# Substitutions in a minibinder against a DNA ligase D 3'-phosphoesterase domain-containing protein

Target sequence: MDKKDNRFVVHEHHATRLHWDFRLEMPENPDGSGKIILKSWAVPKGPPDDPKTKRLAMQTPDHPQDYIDFEGTLPEGTYGAGEVIIWDSGTYELETRSDTEYKFTLHGKKLKGSYALFHPKSFGKNQFLFIKHKENQF

Starting binder, 67 residues: SKALERAAAKLDRLYDQFEAAAARFFDVKEAGKASPKFLDRLEKFFAKKFRAYLAWDRRIKKLFGLN

Structure prediction before any mutation:
Amino acid sequence: MDKKDNRFVVHEHHATRLHWDFRLEMPENPDGSGKIILKSWAVPKGPPDDPKTKRLAMQTPDHPQDYIDFEGTLPEGTYGAGEVIIWDSGTYELETRSDTEYKFTLHGKKLKGSYALFHPKSFGKNQFLFIKHKENQF
Amino acid sequence: SKALERAAAKLDRLYDQFEAAAARFFDVKEAGKASPKFLDRLEKFFAKKFRAYLAWDRRIKKLFGLN
């Protein structure tokens, strides 16, 4: 069975504090080696909905590929307990993957167009800015 | 509780400060007229706001037993 490596999901997580988890299906290593995993970011206010919105994102540990389809309740007593719902999902095209930036085009039901997760040199580890580009760019 | 409500309100204000600082950096960068040195100062400023948000977020999680 061929495994896809071009999907994304946004999980809406009804934990103690509501947040969103943005996940990109891709090889674990930048050179395309390793297993296919979900690169993951916690986004406290959810993904950006217009180019003026600059969203704070914190990269979280990689998740197994098959978590992309998960919906359900995580048990009490486990980390992240609460209800997990798919808020958006679809395919994406990767443009850039580097130490400081992921650029990609999303083809979701809600999220469409060009986006970036940007990690400027002044940020601490795992601290990203999640932005949406203007629709007429590229 | 009122203490948690006040803590959450401060977290929202810190987020708004971060968002405003980041927006300013990108507006100035997109205009294409600022020196690299000025852009570096703006980047450090919004990174400071990011850290302030994270510090308060960690503190209220510890104080109120949130995850």

The site comprised a strand surface (target Leu56, Met58, Phe118, Gln127, Leu129 and Ile131) bordered by loops bearing Arg17, Lys45, Lys54 and the Pro120 to Phe123 segment. The binder lay across it with two helices. All complexes were modelled, and all binding outcomes are predictions from those structures rather than measurements. Each mutant was built on and compared with the running best, initially the starting binder.

## Helix 1 and the strand surface

The first mutant combined Y15F and E43A. Binder Tyr15 had rested against target Lys45 and Leu56 and hydrogen-bonded to the Leu56 backbone, while Glu43 on helix 2 had touched target Pro120 and hydrogen-bonded to Ser122. The pair was predicted to leave the binder far less able to bind. No reliable placement emerged. Both substitutions removed hydrogen-bonding groups, so either could have been responsible.

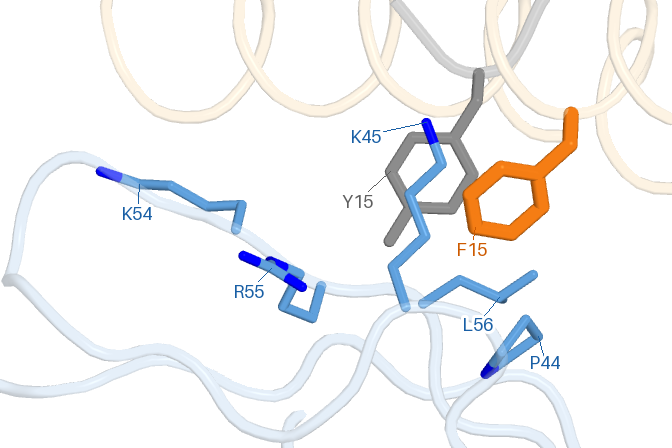
Y15F near target Lys45 and Leu56, with the old side chain gray, the new one orange and target residues blue. In every panel, a dashed line is a polar contact in that particular model; a bond that most other predictions lack is treated as absent in the text.

F26Y added a hydroxyl to a helix 1 ring that lay against target Lys54, Phe118, Leu129 and Ile131. In silico, affinity improved over the running best, and F26Y was carried forward. The tyrosine left Leu129 but kept the other contacts and hydrogen-bonded to target His133, while binder Asp27 gained a salt bridge to target Lys54. Tyrosine probably suited this boundary between hydrophobic and polar surface.

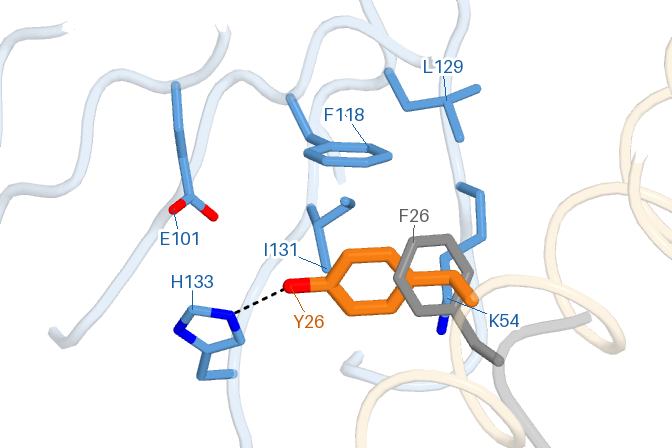
F26Y among target Lys54, Phe118, Ile131 and His133.

Y15W and A23D replaced the binder tyrosine at target Lys45 and Leu56 and a helix 1 alanine touching target Lys54. With both applied, binding was expected to fall sharply. Asp23 formed salt bridges with target Lys54 and Lys134, but Trp15 only grazed target Lys54 and Leu56, without the backbone hydrogen bond. The larger indole may have fitted poorly, although its effect was not isolated.

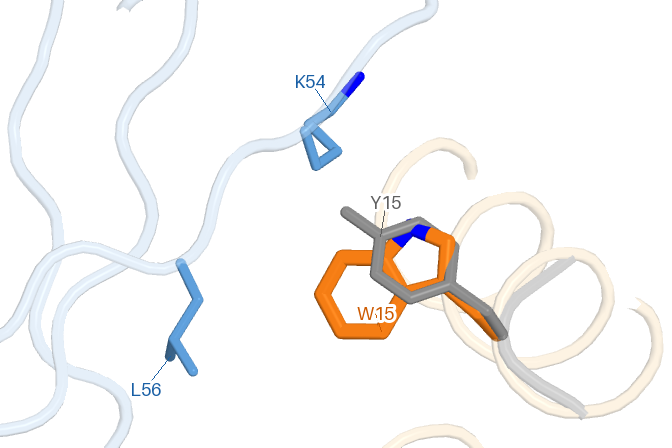
Y15W near target Lys54 and Leu56, with the old binder laid onto the new pose.

D16I and F18H altered helix 1, where Asp16 had skimmed target Lys45 and Phe18 had nestled against target Leu56, Phe123 and Leu129. The pair was judged a loss for predicted binding. Ile16 made no lasting contact, and His18 retained only Leu56. A smaller, more polar ring plausibly covered this hydrophobic patch less well, though removing the aspartate may also have mattered.

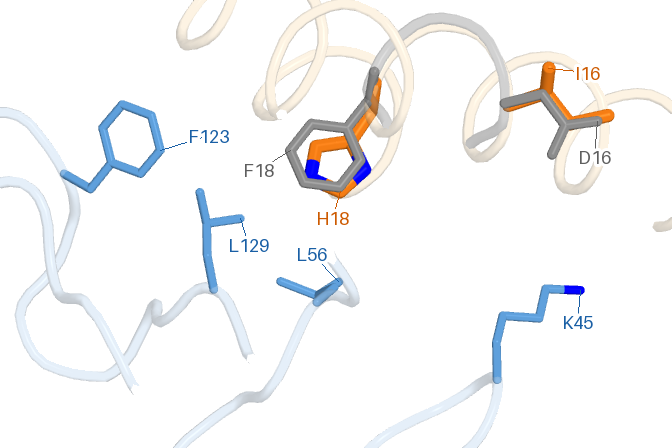
F18H and D16I with target Lys45, Leu56, Phe123 and Leu129.

E19F replaced a helix 1 glutamate that leaned on target Lys54 and hydrogen-bonded to its backbone. The computed consequence was much weaker binding. The binder could not be placed with confidence. Phenylalanine offers neither charge nor a hydrogen-bonding group, which probably made it a poor partner for this basic stretch.

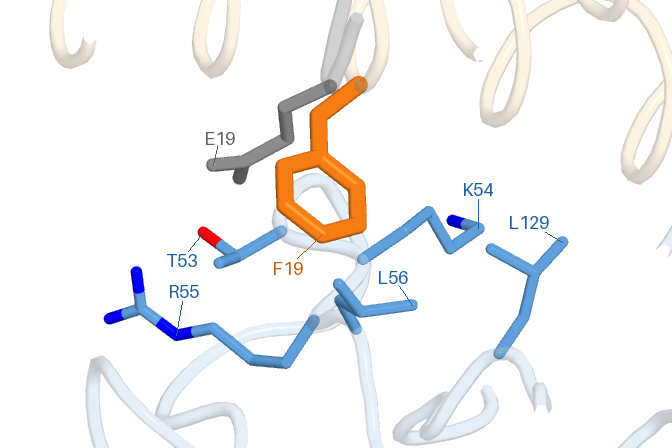
E19F beside target Lys54, Arg55 and Leu56.

Y15N and Y53E changed two binder tyrosines: Tyr15, bonded to the target Leu56 backbone, and Tyr53 on helix 2, in marginal contact with the same leucine. The mutant was predicted to be much less able to bind. The pose shifted, with Asn15 touching Leu56 without the hydrogen bond and Glu53 finding no stable partner. Asparagine was perhaps too short to replace tyrosine, but the substitutions could not be separated.

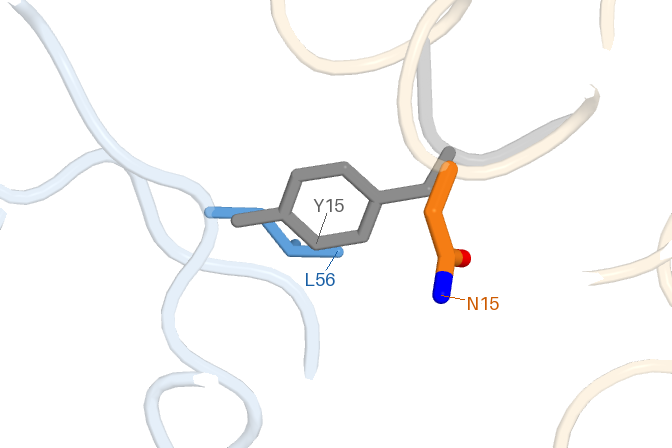
Y15N beside target Leu56, with the old binder laid onto the new pose.

## The rim and the Leu56 patch

K61R exchanged a helix 2 lysine that sat near the like charge of target Arg17. Computed affinity was on par with the running best, which was retained. Arg61 remained close to Arg17, so any repulsion presumably persisted.

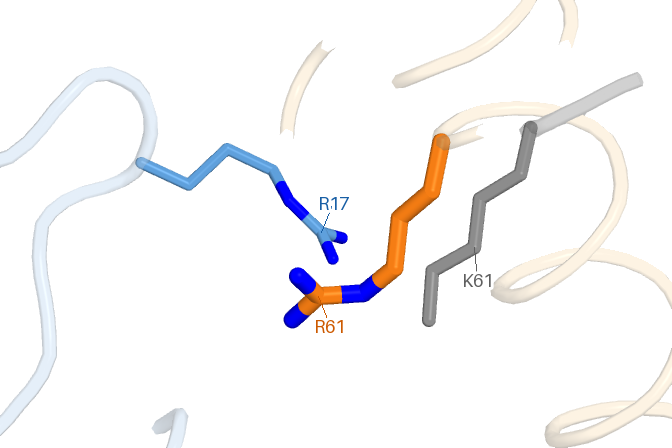
K61R near target Arg17.

K29R and A47G altered a helix 1 lysine lying on target Phe118 and a helix 2 alanine brushing target Ser122. With both applied, binding was expected to stay flat, and neither was kept. Both contacts persisted, suggesting that arginine's aliphatic stem could stand in for lysine's and that the alanine methyl contributed little.

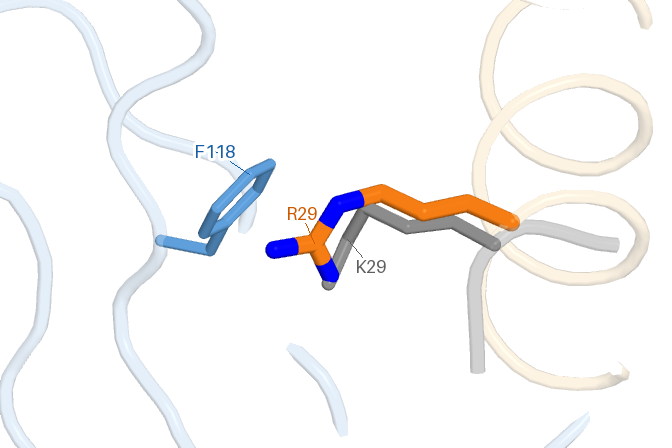
K29R against target Phe118.

Y15R, made alone, replaced the binder ring that met target Lys45 and Leu56. It amounted to a large loss for predicted binding. No dependable pose was obtained. Arginine removed the phenol and brought positive charge toward Lys45, and both changes may have hurt.

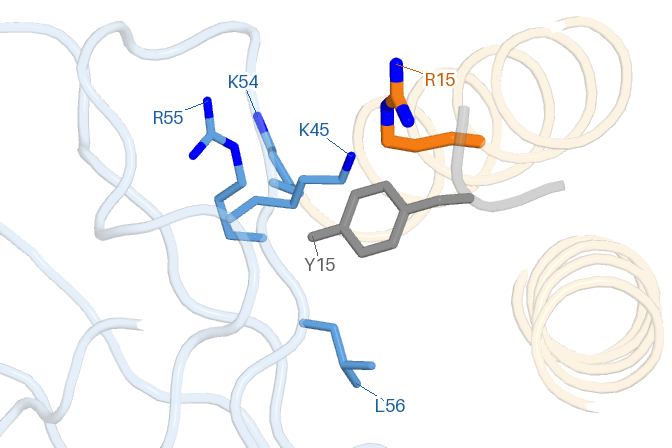
Y15R with target Lys45, Lys54, Arg55 and Leu56.

L11M changed a helix 1 leucine that scarcely reached target Arg17. Modelled binding held, and the running best stood. Methionine made the same glancing contact, consistent with a peripheral position.

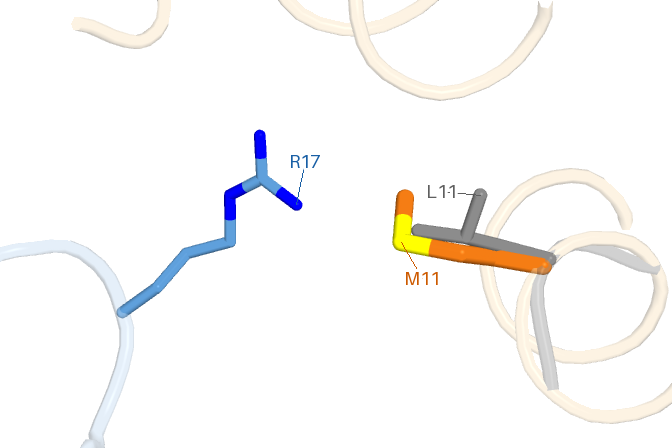
L11M near target Arg17.

F50W enlarged a helix 2 ring seated against target Leu56, Phe123 and Gln127. It was predicted to leave the binder far less able to bind. Trp50 kept the same neighbours, while binder Glu19 moved from target Lys54 to Arg55. Crowding was possible, but the contacts did not explain so large a loss.

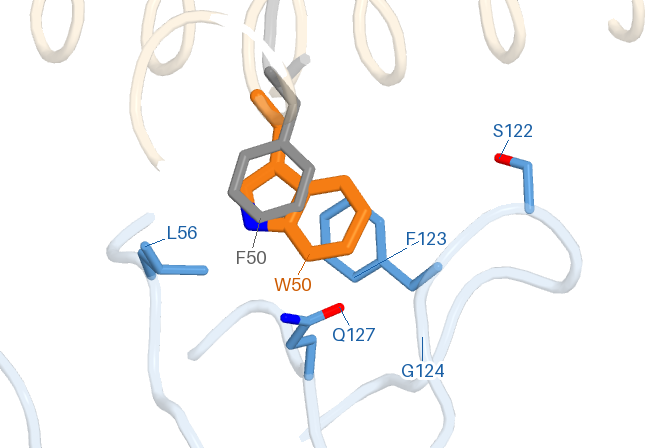
F50W among target Leu56, Phe123 and Gln127.

Y15A cut the binder side chain at target Lys45 and Leu56 down to a methyl group. In silico, affinity declined steeply relative to the running best. Ala15 hardly reached Lys45, the Leu56 hydrogen bond vanished, and binder Asp12 lost its salt bridge to Lys45. New bridges from binder Asp16 and Glu19 to that lysine apparently could not replace the tyrosine's packing and backbone bond.

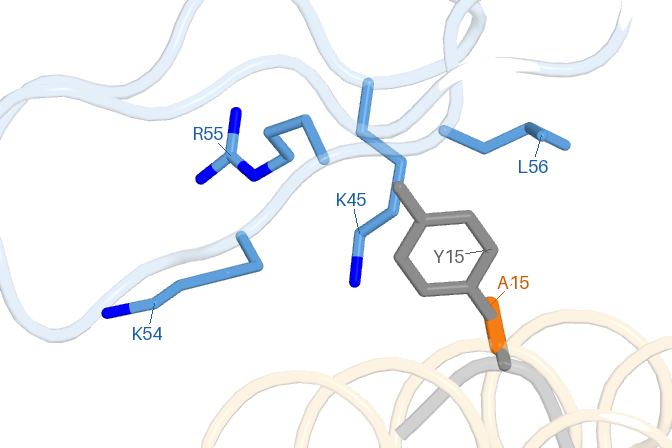
Y15A near target Lys45 and Leu56.

## The Arg17 and Phe123 loops

A8W replaced a helix 1 alanine that had no consistent contact with the target. With it applied, binding was expected to rise, and the mutant became the running best. Trp8 lay against target Thr16 and Arg17, and that arginine now paired with binder Asp12 instead of Asp57 and no longer sat near binder Lys61. The indole probably spanned a gap that alanine could not, and aromatic faces generally suit arginine.

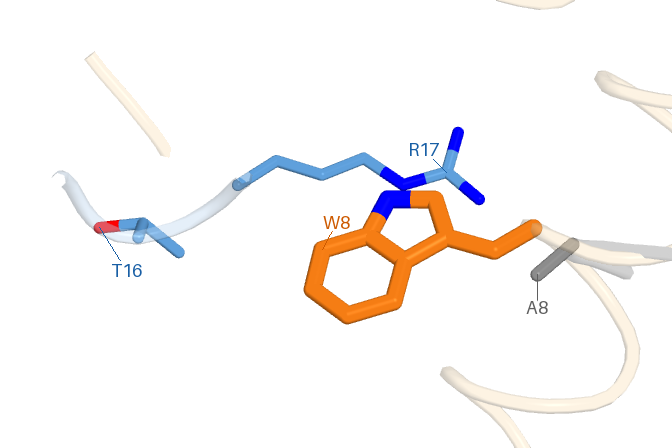
A8W beside target Thr16 and Arg17.

F46A and F50L reduced two helix 2 side chains. Phe46 had contacted target Pro120, Phe123 and Leu129, and Phe50 had met target Leu56, Phe123 and Gln127. The pair was a gain for predicted binding, and both were carried forward. Leu50 kept its predecessor's partners and Ala46 kept Phe123. Binder Phe25 took up Pro120 and Leu129, and binder Glu43 formed a salt bridge with target Lys121. Less bulk may have let the helices settle around the loop, in keeping with F50W, but neither substitution could be credited alone.

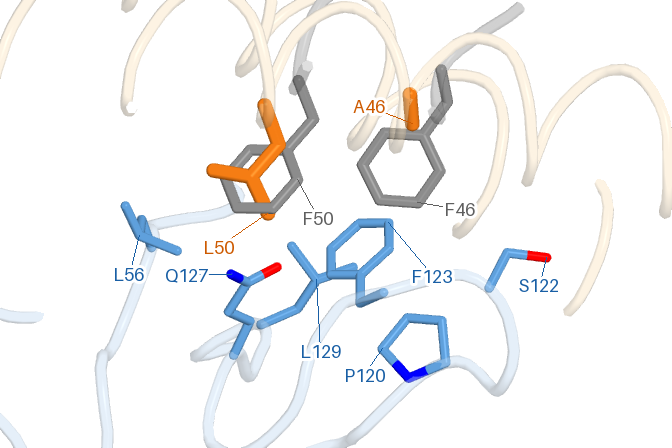
F50L and F46A with target Leu56, Pro120, Phe123, Gln127 and Leu129.

E43W was combined with L66A. Binder Glu43 had touched target Pro120, paired with Lys121, and hydrogen-bonded to Ser122 and the backbones of Lys121 and Ser122. Leu66, in the binder's terminal loop, had touched target Thr16. Computed binding worsened. Trp43 rested on the same target loop and bonded to Ser122 through its own backbone, while Ala66 lost contact. The cost could have come from the glutamate's polar network, the leucine's packing or both.

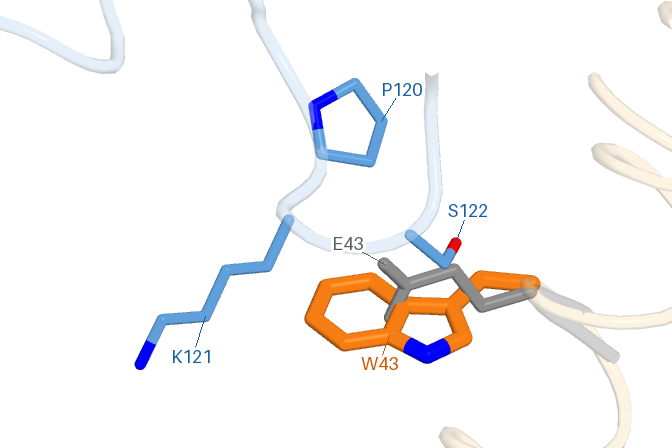
E43W against target Pro120, Lys121 and Ser122.

## The flanks of the helices

L11Q put an amide in place of the binder leucine at the edge of target Arg17. The mutant was predicted to be about as able to bind and was not adopted. Gln11 hydrogen-bonded to Arg17, but such a bond at the rim may gain little over bonds to water.

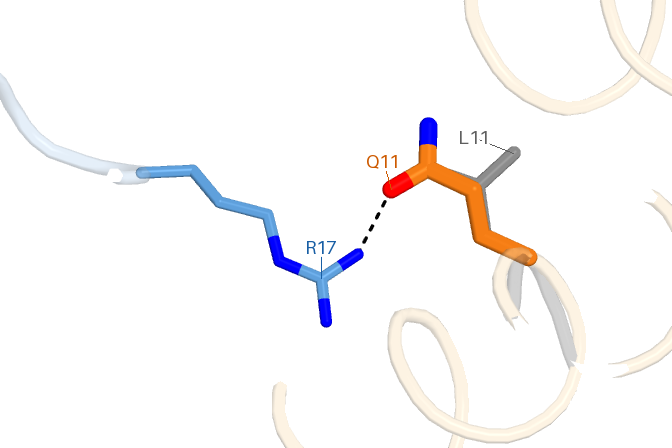
L11Q beside target Arg17.

F25Y and K29L changed two helix 1 residues lying on target Phe118, with Phe25 also reaching target Pro120 and Leu129. In silico, affinity roughly matched the running best, which was retained. Both new residues kept Phe118, and Tyr25 kept Pro120 but lost Leu129. Broadly similar nonpolar coverage probably accounted for the tolerance.

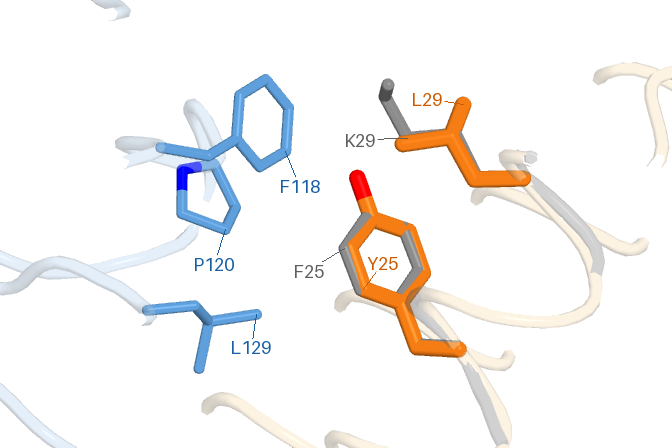
F25Y and K29L with target Phe118, Pro120 and Leu129.

D27Y removed the helix 1 aspartate paired with target Lys54. With it applied, binding was expected to stay level, and it was not kept. Tyr27 found no steady partner, binder Tyr26 lost its bond to target His133, and binder Glu19 moved from target Arg55 to Lys54. The contacts did not explain why these losses were tolerated, and they cautioned against crediting the F26Y gain to the His133 bond alone.

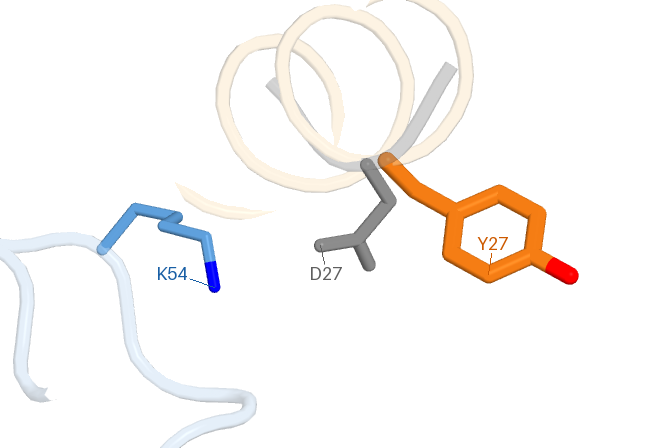
D27Y near target Lys54.

A47L enlarged a helix 2 alanine that now lay against target Ser122 and Phe123. It was essentially neutral for predicted binding and was not carried forward. Leu47 had the same partners, while binder Lys44 reached Ser122 and binder Glu43 lost its salt bridge to target Lys121. The position seemed to have room for a larger side chain without rewarding it.

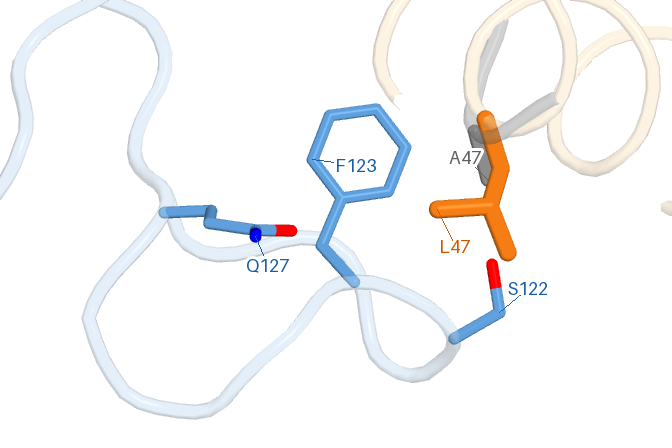
A47L beside target Ser122, Phe123 and Gln127.

## The whole interface

The best design carried A8W, F26Y, F46A and F50L. It was predicted to bind far better than the start, with a confidently modelled interface.

Best sequence: SKALERAWAKLDRLYDQFEAAAARFYDVKEAGKASPKFLDRLEKFAAKKLRAYLAWDRRIKKLFGLN

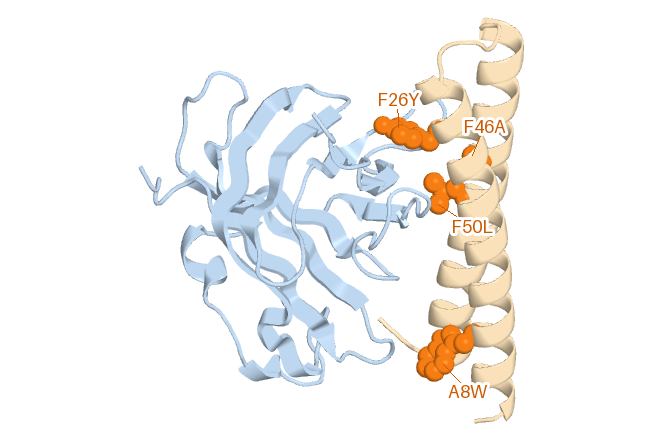
The final complex, with the target pale blue, the binder pale orange and the side chains of A8W, F26Y, F46A and F50L as orange spheres.

The predictions favor an aromatic face on binder helix 1: tyrosine at position 15 to meet target Lys45 and the Leu56 backbone, tyrosine at 26 between the hydrophobic strands and target His133, tryptophan at 8 against target Thr16 and Arg17, and probably phenylalanine at 18. On helix 2 they favor the smaller pairing of Ala46 and Leu50 around target Phe123. Glutamate suits the basic surroundings of binder position 19 and probably 43, whereas positions 11, 25, 27, 29, 47 and 61 tolerated the substitutions tried without benefit. Above all, the predictions argue against replacing binder Tyr15, putting phenylalanine at 19 or enlarging position 50 to tryptophan.